# Shaping a minibinder against an Asticcacaulis polyketide cyclase

The starting design was a 69-residue minibinder with two helices joined by a loop, set against a polyketide cyclase from Asticcacaulis. Its structures and all outcomes below were computed, and none was measured.

Target: MAGVETTKGSYGHSREASVDVAATPDLVFAHMDDQSKLGSHMEKPSMMMMGGRMTYEFDAAKGQAVGSVIKMGGGFLGVKLSVEEVITVHDPPRRKVWETCGQSQILIIGAYRMGFEITPAKGGSHLRVFIDYNHLTTFFGGILSLCFASIYARWCVSQMASDARRAFLPRLKPVAD

Starting design: LKKLIKKFFKRFQYNLEQFIEYQKYLYEKNGGGKGLEDLDEDDREDLINDFEMFLVMNVVAFVYTLKNQ

Folding the sequences together gives this model.
């Protein structure tokens, strides 16, 4: 019942980013859907969080089916980060959506729903990445949200979109070894 | 408070050095050996966005340090 109700959640804020990707929708979806690759790409934030580490715990579906749960956690200057996400839409090759569930400890934004949509386009695919989110409601969390939530949300969707575009760029100048 | 601010700037300087080295590594690996000064417009925009988030995360860390006092 709780998973069904998450699609009715109200979110006060939204950000999105779109890119054209030089790959078929099937390839783009597979890239975006591989949570082990996504975890590798998301290690940037831990480097930028002054050496904080993010951990991922997957269930049997590995985030690749509706109802699959992904648990993310980490330490950041003595503050515990924890987020649980559940996949609510998994419609290859077109669409995947997930949202926060359970008890979460987040630094800049509150509850969110995030996902991507892929449509065929000339030269490959058009990818749209979105996040719908709320501000934190605690005193310090609310202040951080007012100051930084939109910047963080924009960065999240832009990073996911840009990482997908880069993954399929033609290599016109080979790397010198 | 003054001591905490001094610690923040020391840590920020270290974090900035790490950020720069990490970005150099990324663009050398993915950009055919380019230095940061030779990035194209798309890569430069990505670097600027990453730097903005780097600044935000350092401020967030400082706020949590103050809260724990």
């Amino acid at each position: 019942m709780a998973g069904v109700e998450t699609t009715k959640g109200s979110y006060g804020h939204s950000r999105e980013a779109s890119v054209d990707v030089a790959a078929t929708p099937d390839l783009v979806f597979a890239h975006m859907d591989d949570q082990s690759k996504l975890g590798s790409h998301m290690e940037k934030p831990s480097m930028m969080m002054m050496g904080g580490r993010m951990t991922y715990e997957f269930d049997a579906a590995k985030g690749q089916a509706v109802g699959s749960v992904i648990k993310m956690g980490g330490g950041f200057l003595g503050v515990k980060l924890s987020v649980e996400e559940v996949i609510t839409v998994h419609d290859p090759p077109r669409r995947k959506v997930w949202e926060t569930c359970g008890q979460s400890q987040i630094l800049i934004i509150g509850a969110y729903r995030m996902g991507f949509e892929i449509t065929p386009a000339k030269g490959g695919s058009h990818l749209r990445v979105f996040i719908d989110y709320n501000h934190l409601t605690t005193f310090f969390g609310g202040i951080l949200s007012l100051c930084f939530a939109s910047i963080y949300a924009r960065w999240c969707v832009s990073q996911m979109a840009s990482d997908a575009r880069r993954a399929f760029l033609p290599r016109l100048k080979p790397v010198a070894d | 408070l003054k001591k905490l601010i001094k610690k923040f700037f020391k840590r920020f300087q270290y974090n900035l050095e790490q950020f720069i080295e990490y970005q150099k590594y990324l663009y050398e690996k993915n950009g055919g050996g380019k230095g940061l000064e030779d990035l194209d417009e798309d890569d430069r925009e990505d670097l600027i966005n990453d730097f903005e988030m780097f600044l935000v995360m350092n401020v967030v860390a400082f706020v949590y340090t103050l809260k724990n006092q």

Helix 2 made most of the contacts. Near its beginning, the binder's D43, D46, D50 and E52 formed salt bridges with the target's K44, R154 and R166. Farther along, the binder's M53, V56, M57, V60 and Y64 covered a hydrophobic patch that included the target's F76, L107, L144, F148 and W155. From helix 1, Y22 leaned on the target's K44 and M47.

## The face of helix 2

The first candidate, N49L with E52D, was predicted to bind less avidly than the starting design. The binder's N49 had hydrogen-bonded to the target's R154, whereas leucine simply rested against R154 and W155. The binder's E52 had formed a salt bridge with the same arginine, which the shorter aspartate apparently could not reach. Giving up both polar links may have outweighed the new packing.

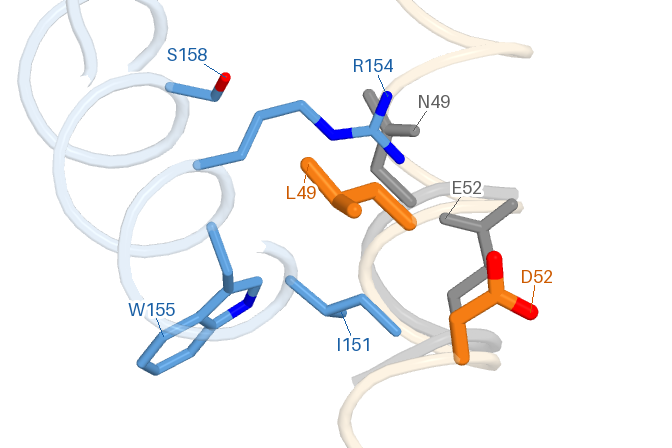
N49L and E52D near the target's R154 and W155, with old side chains in gray, new ones in orange and target residues in blue. Here and below, any dashes link polar atoms that lie close in one sampled model; a bond that most other predictions lack is treated as absent in the text.

The candidate with D42E, M53F, L55V and A61K showed reduced binding in the prediction. The binder's E42 gained a salt bridge with the target's R165, while K61 stayed against the target's L77 and position 55 remained out of contact. The binder's F53 kept the target's Y152 and W155 but exchanged M48 and I151 for M42. The binder also shifted, perhaps to accommodate the rigid ring.

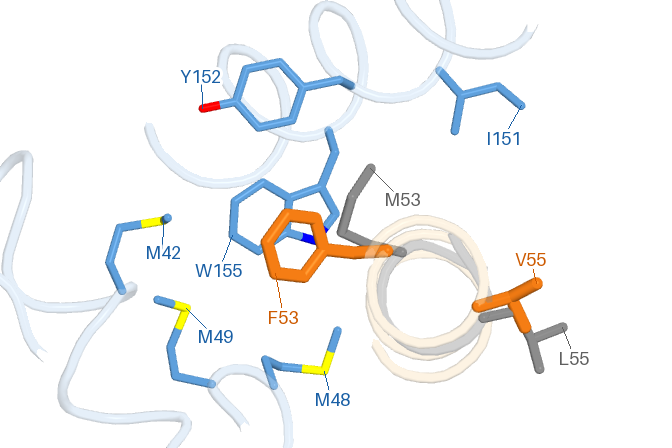
M53F and L55V, with the target's M42, M48, I151, Y152 and W155.

Following Y22D, D50V, A61L and N68W, the binder was expected to bind far less tightly. It could not be placed reliably, so only the old contacts offered clues. Valine could not reproduce D50's salt bridge to the target's K44 or its hydrogen bonds to W155 and Q159, and aspartate lacked the ring that Y22 had laid against the target.

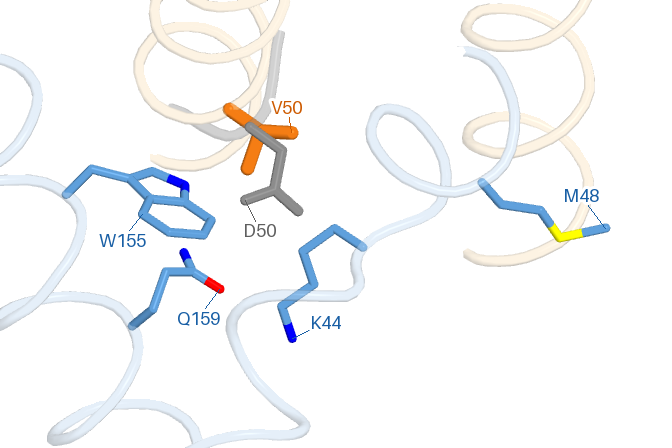
D50V beside the target's K44, W155 and Q159.

The V56L and A61L candidate was predicted to bind less avidly than the best design so far, still the original. Both leucines touched more of the target: the binder's L56 added I108 and I151, and its L61 added F76 and V79. However, the binder's Y22 and D50 lost their links to the target's K44. Extra bulk in one place may have disturbed the fit in another.

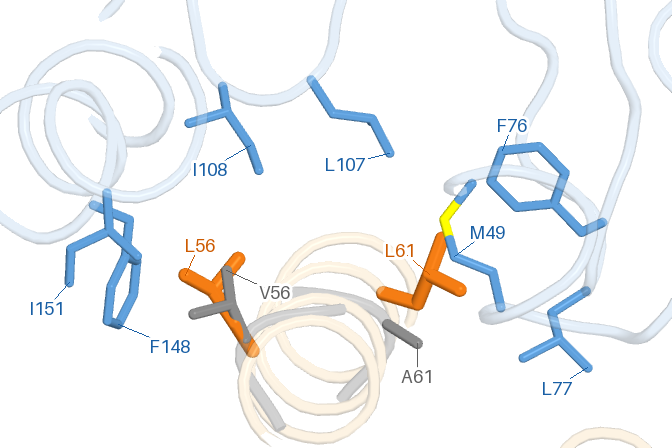
A61L and V56L among the target's F76, L77, I108, F148 and I151.

## Helix 1 and the arginine-rich edge

The combination of Y27Q, N30Q, D42V and N68V showed reduced predicted binding. The binder's Q30 hydrogen-bonded to the target's R166 and its V42 lay against R165, while F54 and N58 picked up the target's M49. Only faint contacts disappeared, including the binder's Y27 with the target's R166, so the contacts did not explain the decline.

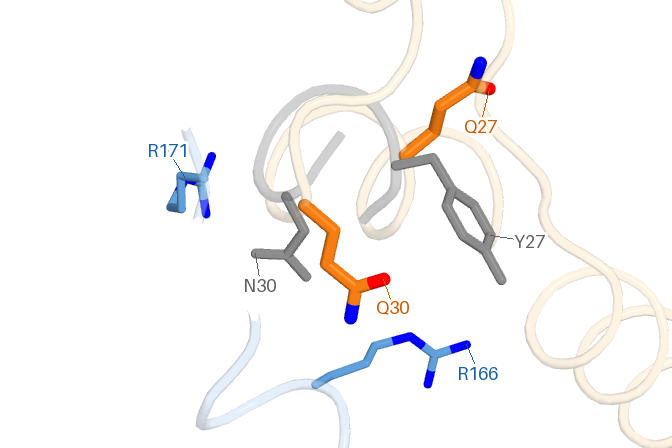
N30Q and Y27Q near the target's R166 and R171.

Following N15L, F19K, L26F and D46S, modelled binding became much weaker, and no dependable arrangement emerged. The three helix 1 positions had only grazed the target, but the binder's D46 had held the target's S162 by a hydrogen bond and R166 by a salt bridge. Losing that charge was a plausible cause, although a lysine at position 19 might also have unsettled the binder's own fold.

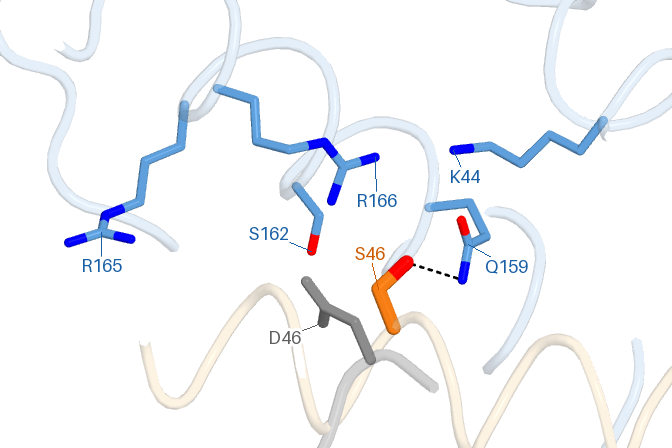
D46S with the target's S162, R165 and R166.

The candidate carrying Y22F, L26V, D42V and N58F was expected to bind less avidly than the best design so far. The binder's V42 again met the target's R165, but F22, V26 and F58 found no lasting partners. The binder settled differently, bringing helix 1 against the target's M50 and L77. Those gains seemingly did not repay the lost packing at position 22 and between the binder's V60 and the target's L107.

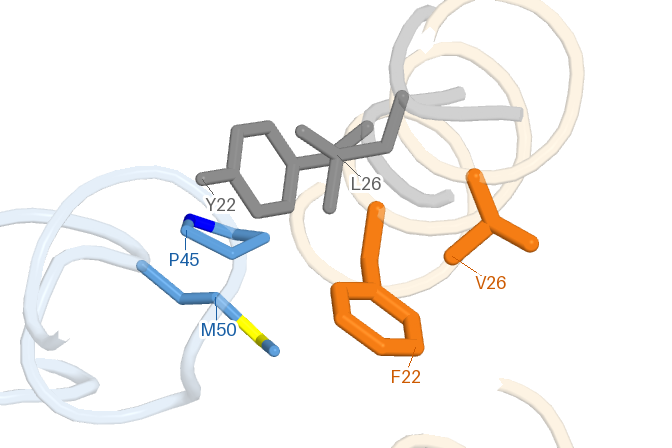
Y22F and L26V near the target's P45 and M50, with the old binder overlaid on the new pose.

The N15I, Y22H, F54V and V56Y candidate showed sharply reduced binding in the prediction, which left its position uncertain. The binder's V56 had sat against the target's F148, where a tyrosine may have been too large. Replacing the binder's Y22 and shrinking F54 could also have contributed.

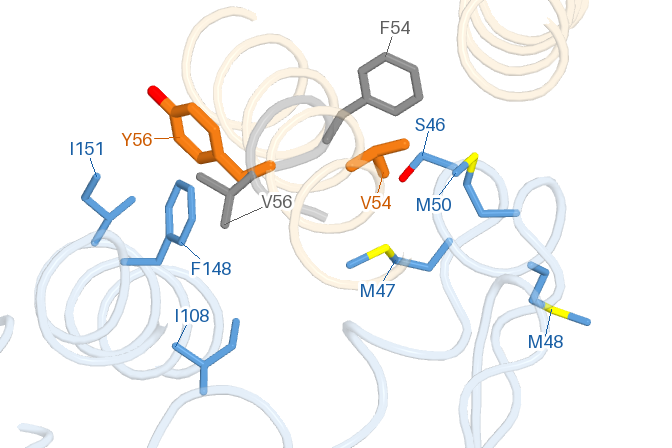
V56Y and F54V, with the target's M48, I108, F148 and I151.

Following D43I and N58I, the binder was predicted to bind about as tightly as the best design so far. Its I43 lay along the target's R166 in place of a salt bridge, and I58 reached the target's L77. As the binder moved, its F8 and N15 also met L77, while D50 and E52 lost their salt bridges. New packing appeared to balance lost charge pairing, and the mutations were not kept.

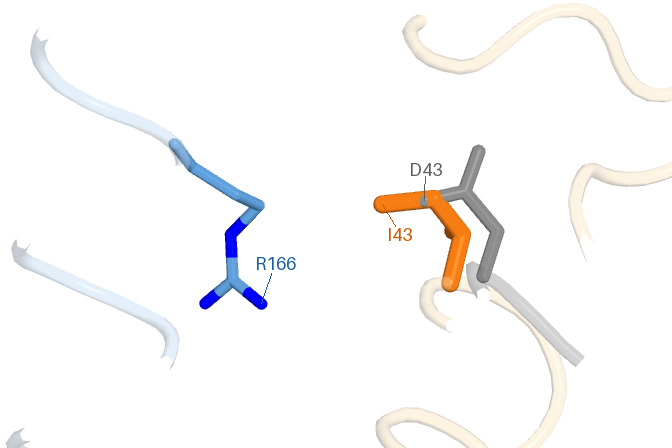
D43I next to the target's R166.

## The two ends of helix 2

The F19Y and Y64F candidate was predicted to bind less avidly than the best design so far. The binder's F64 kept the tyrosine's partners, the target's V79, L107 and L144, while Y19 engaged the target's P45, S46 and M49. The binder repositioned with helix 1 against P45, possibly at the expense of the polar end of helix 2: its D43 lost the target's R166, and its D46 lost S162.

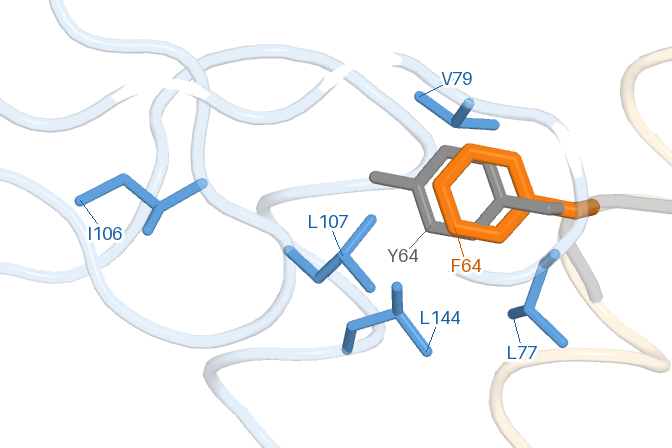
Y64F beside the target's V79, L107 and L144.

The candidate with N15Q, D42E, D43E and A61Q showed reduced computed binding. The binder's E42 paired with the target's R165, but E43 let go of R166 and D46 no longer hydrogen-bonded to S162, suggesting that an acid's reach mattered as well as its charge. The binder's Q15 made only glancing contacts, and Q61 put a polar group beside the target's hydrophobic L77.

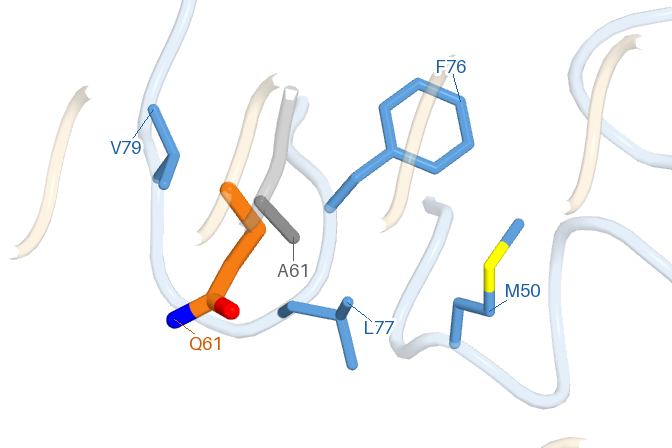
A61Q near the target's F76, L77 and V79.

Following N49I, M53H, V63L and Y64I, the binder was expected to bind more tightly, and this candidate became the best design so far. Its I49 traded the hydrogen bond to the target's R154 for packing against R154, W155 and S158. Its H53 stayed against the target's Y152 and W155 and added a hydrogen bond to S46. The binder's I64 moved to the target's F76 and F140, while L63 made only light contact.

The whole binder resettled, bringing its L26 and Y27 against the target's R166 and giving E28 a backbone hydrogen bond to R171. The new seating apparently outweighed the loss of the salt bridges from the binder's D43 to R166 and D50 to K44, but no single mutation could be credited.

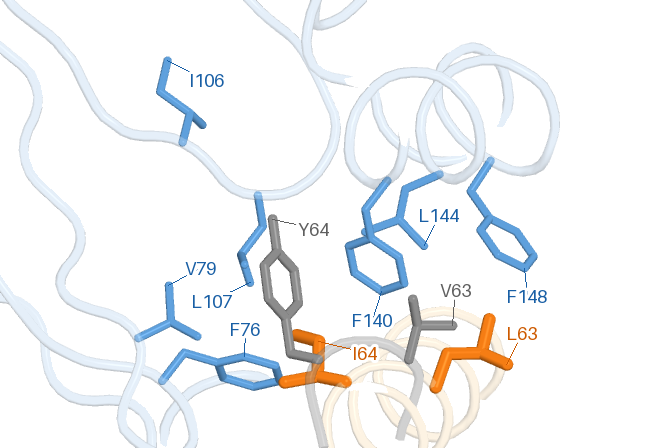
Y64I and V63L among the target's F76, L107, F140, L144 and F148.

## The loop and the hydrophobic patch

Built on that design, the G32V, G33D, I49M and K67I candidate was predicted to bind far less avidly. The binder's G32 had made a backbone hydrogen bond with the target's L172, and neither new loop residue kept a contact. Glycine permits backbone angles that other residues resist, so the loop may have lost its shape. The binder's M49 also lost the target's W155, while I67 stayed against F140.

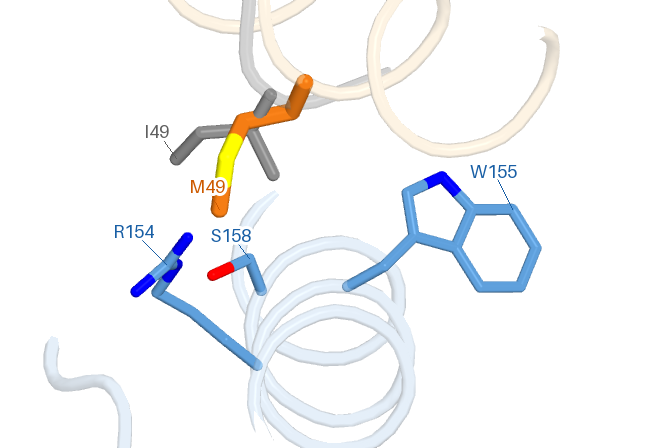
I49M with the target's R154, W155 and S158.

The G32N, D43N, F54H and M57G candidate showed greatly reduced predicted binding, with no trustworthy placement. The binder's M57 had lain against the target's S46, M50 and F76, and glycine would remove that packing and tend to weaken the helix. The other mutations neutralized the binder's D43, by then paired with the target's R165, replaced a loop glycine and made position 54 more polar.

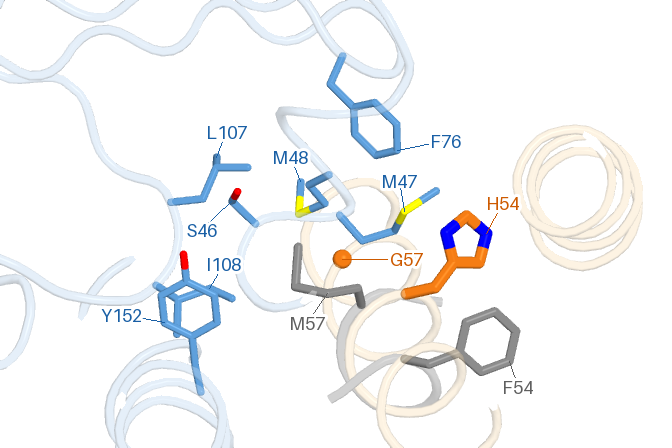
M57G and F54H near the target's S46, M48, F76 and I108.

Following D42L and V56S, modelled binding tightened, and both mutations were carried into the new best design so far. The binder's L42 rested on the target's R165, whose side chain offers a hydrocarbon stretch below its charged tip. The binder's S56 kept the target's F148 and I151 despite being smaller. That may have let the helix settle, since the binder's L63 now lay firmly against F148, although V60 lost the target's I108. The effects of the two mutations could not be separated.

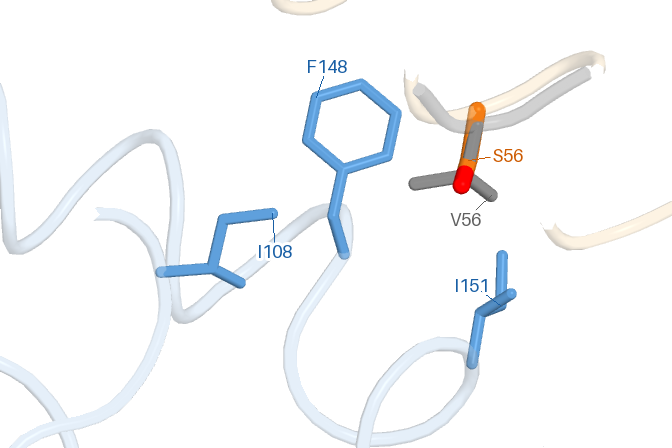
V56S beside the target's I108, F148 and I151.

The I49T, A61L, L63P and N68D candidate was expected to bind far less avidly than the best design so far, and no convincing complex was found. Proline lacks the backbone NH that a helix needs, so it may have distorted helix 2 where the binder's L63 had met the target's F148. Threonine offered less hydrophobic surface to the target's W155, and leucine could have crowded its F76 and L77.

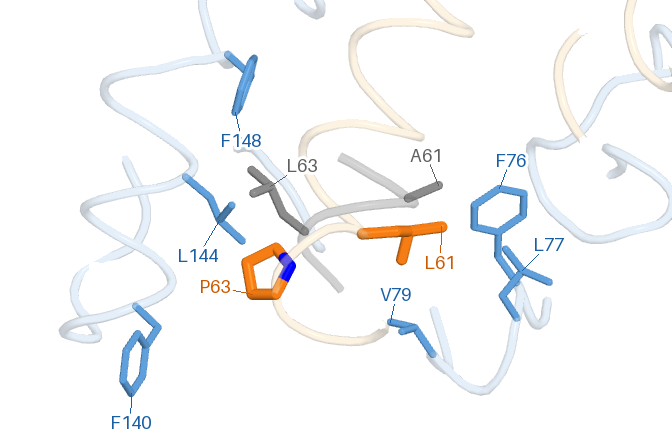
A61L and L63P, with the target's F76, L77, L144 and F148.

## The interface as a whole

The best design overall carried D42L, N49I, M53H, V56S, V63L and Y64I. Its interface was modelled confidently, and it was predicted to bind far better than the starting design.

Final design: LKKLIKKFFKRFQYNLEQFIEYQKYLYEKNGGGKGLEDLDELDREDLIIDFEHFLSMNVVAFLITLKNQ

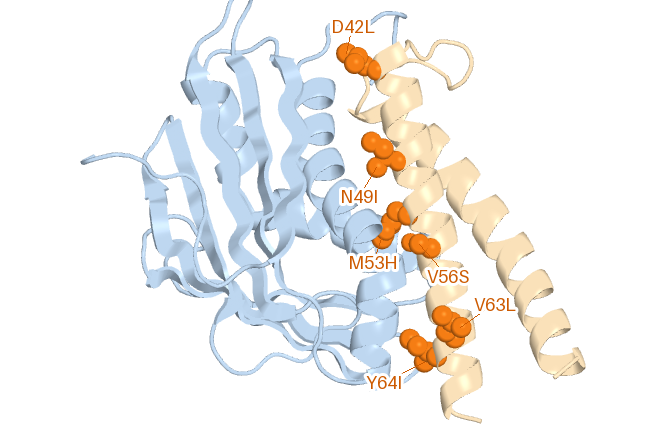
The final complex, with the target in pale blue, the binder in pale orange and the side chains that differ from the start as orange spheres.

The predictions favored a helix with a hydrophobic face and an acidic edge. On that face, the binder's M57, V59, V60, L63 and I64 covered the target's F76, L107, I108, F140, L144 and F148, while I49 and H53 met W155. Small residues seemed to suit binder positions 56 and 61, since every candidate that enlarged either fared worse.

Along the edge, the predictions favored acids at binder positions 46, 50 and 52, facing the target's S162, R165, R166, W155 and R154. The binder's D43 also paired with R165, though it appeared more replaceable. The binder's L42, L26 and Y27 lay along the target's R165 and R166, and its Y22 met P45 and M48.

Because mutations always came in groups, the cautions remain inferences. The predictions argued against replacing the binder's Y22 or its loop glycines at 32 and 33, shortening E52, removing the charge at 46 or 50, and putting glycine or proline into the binding face of helix 2.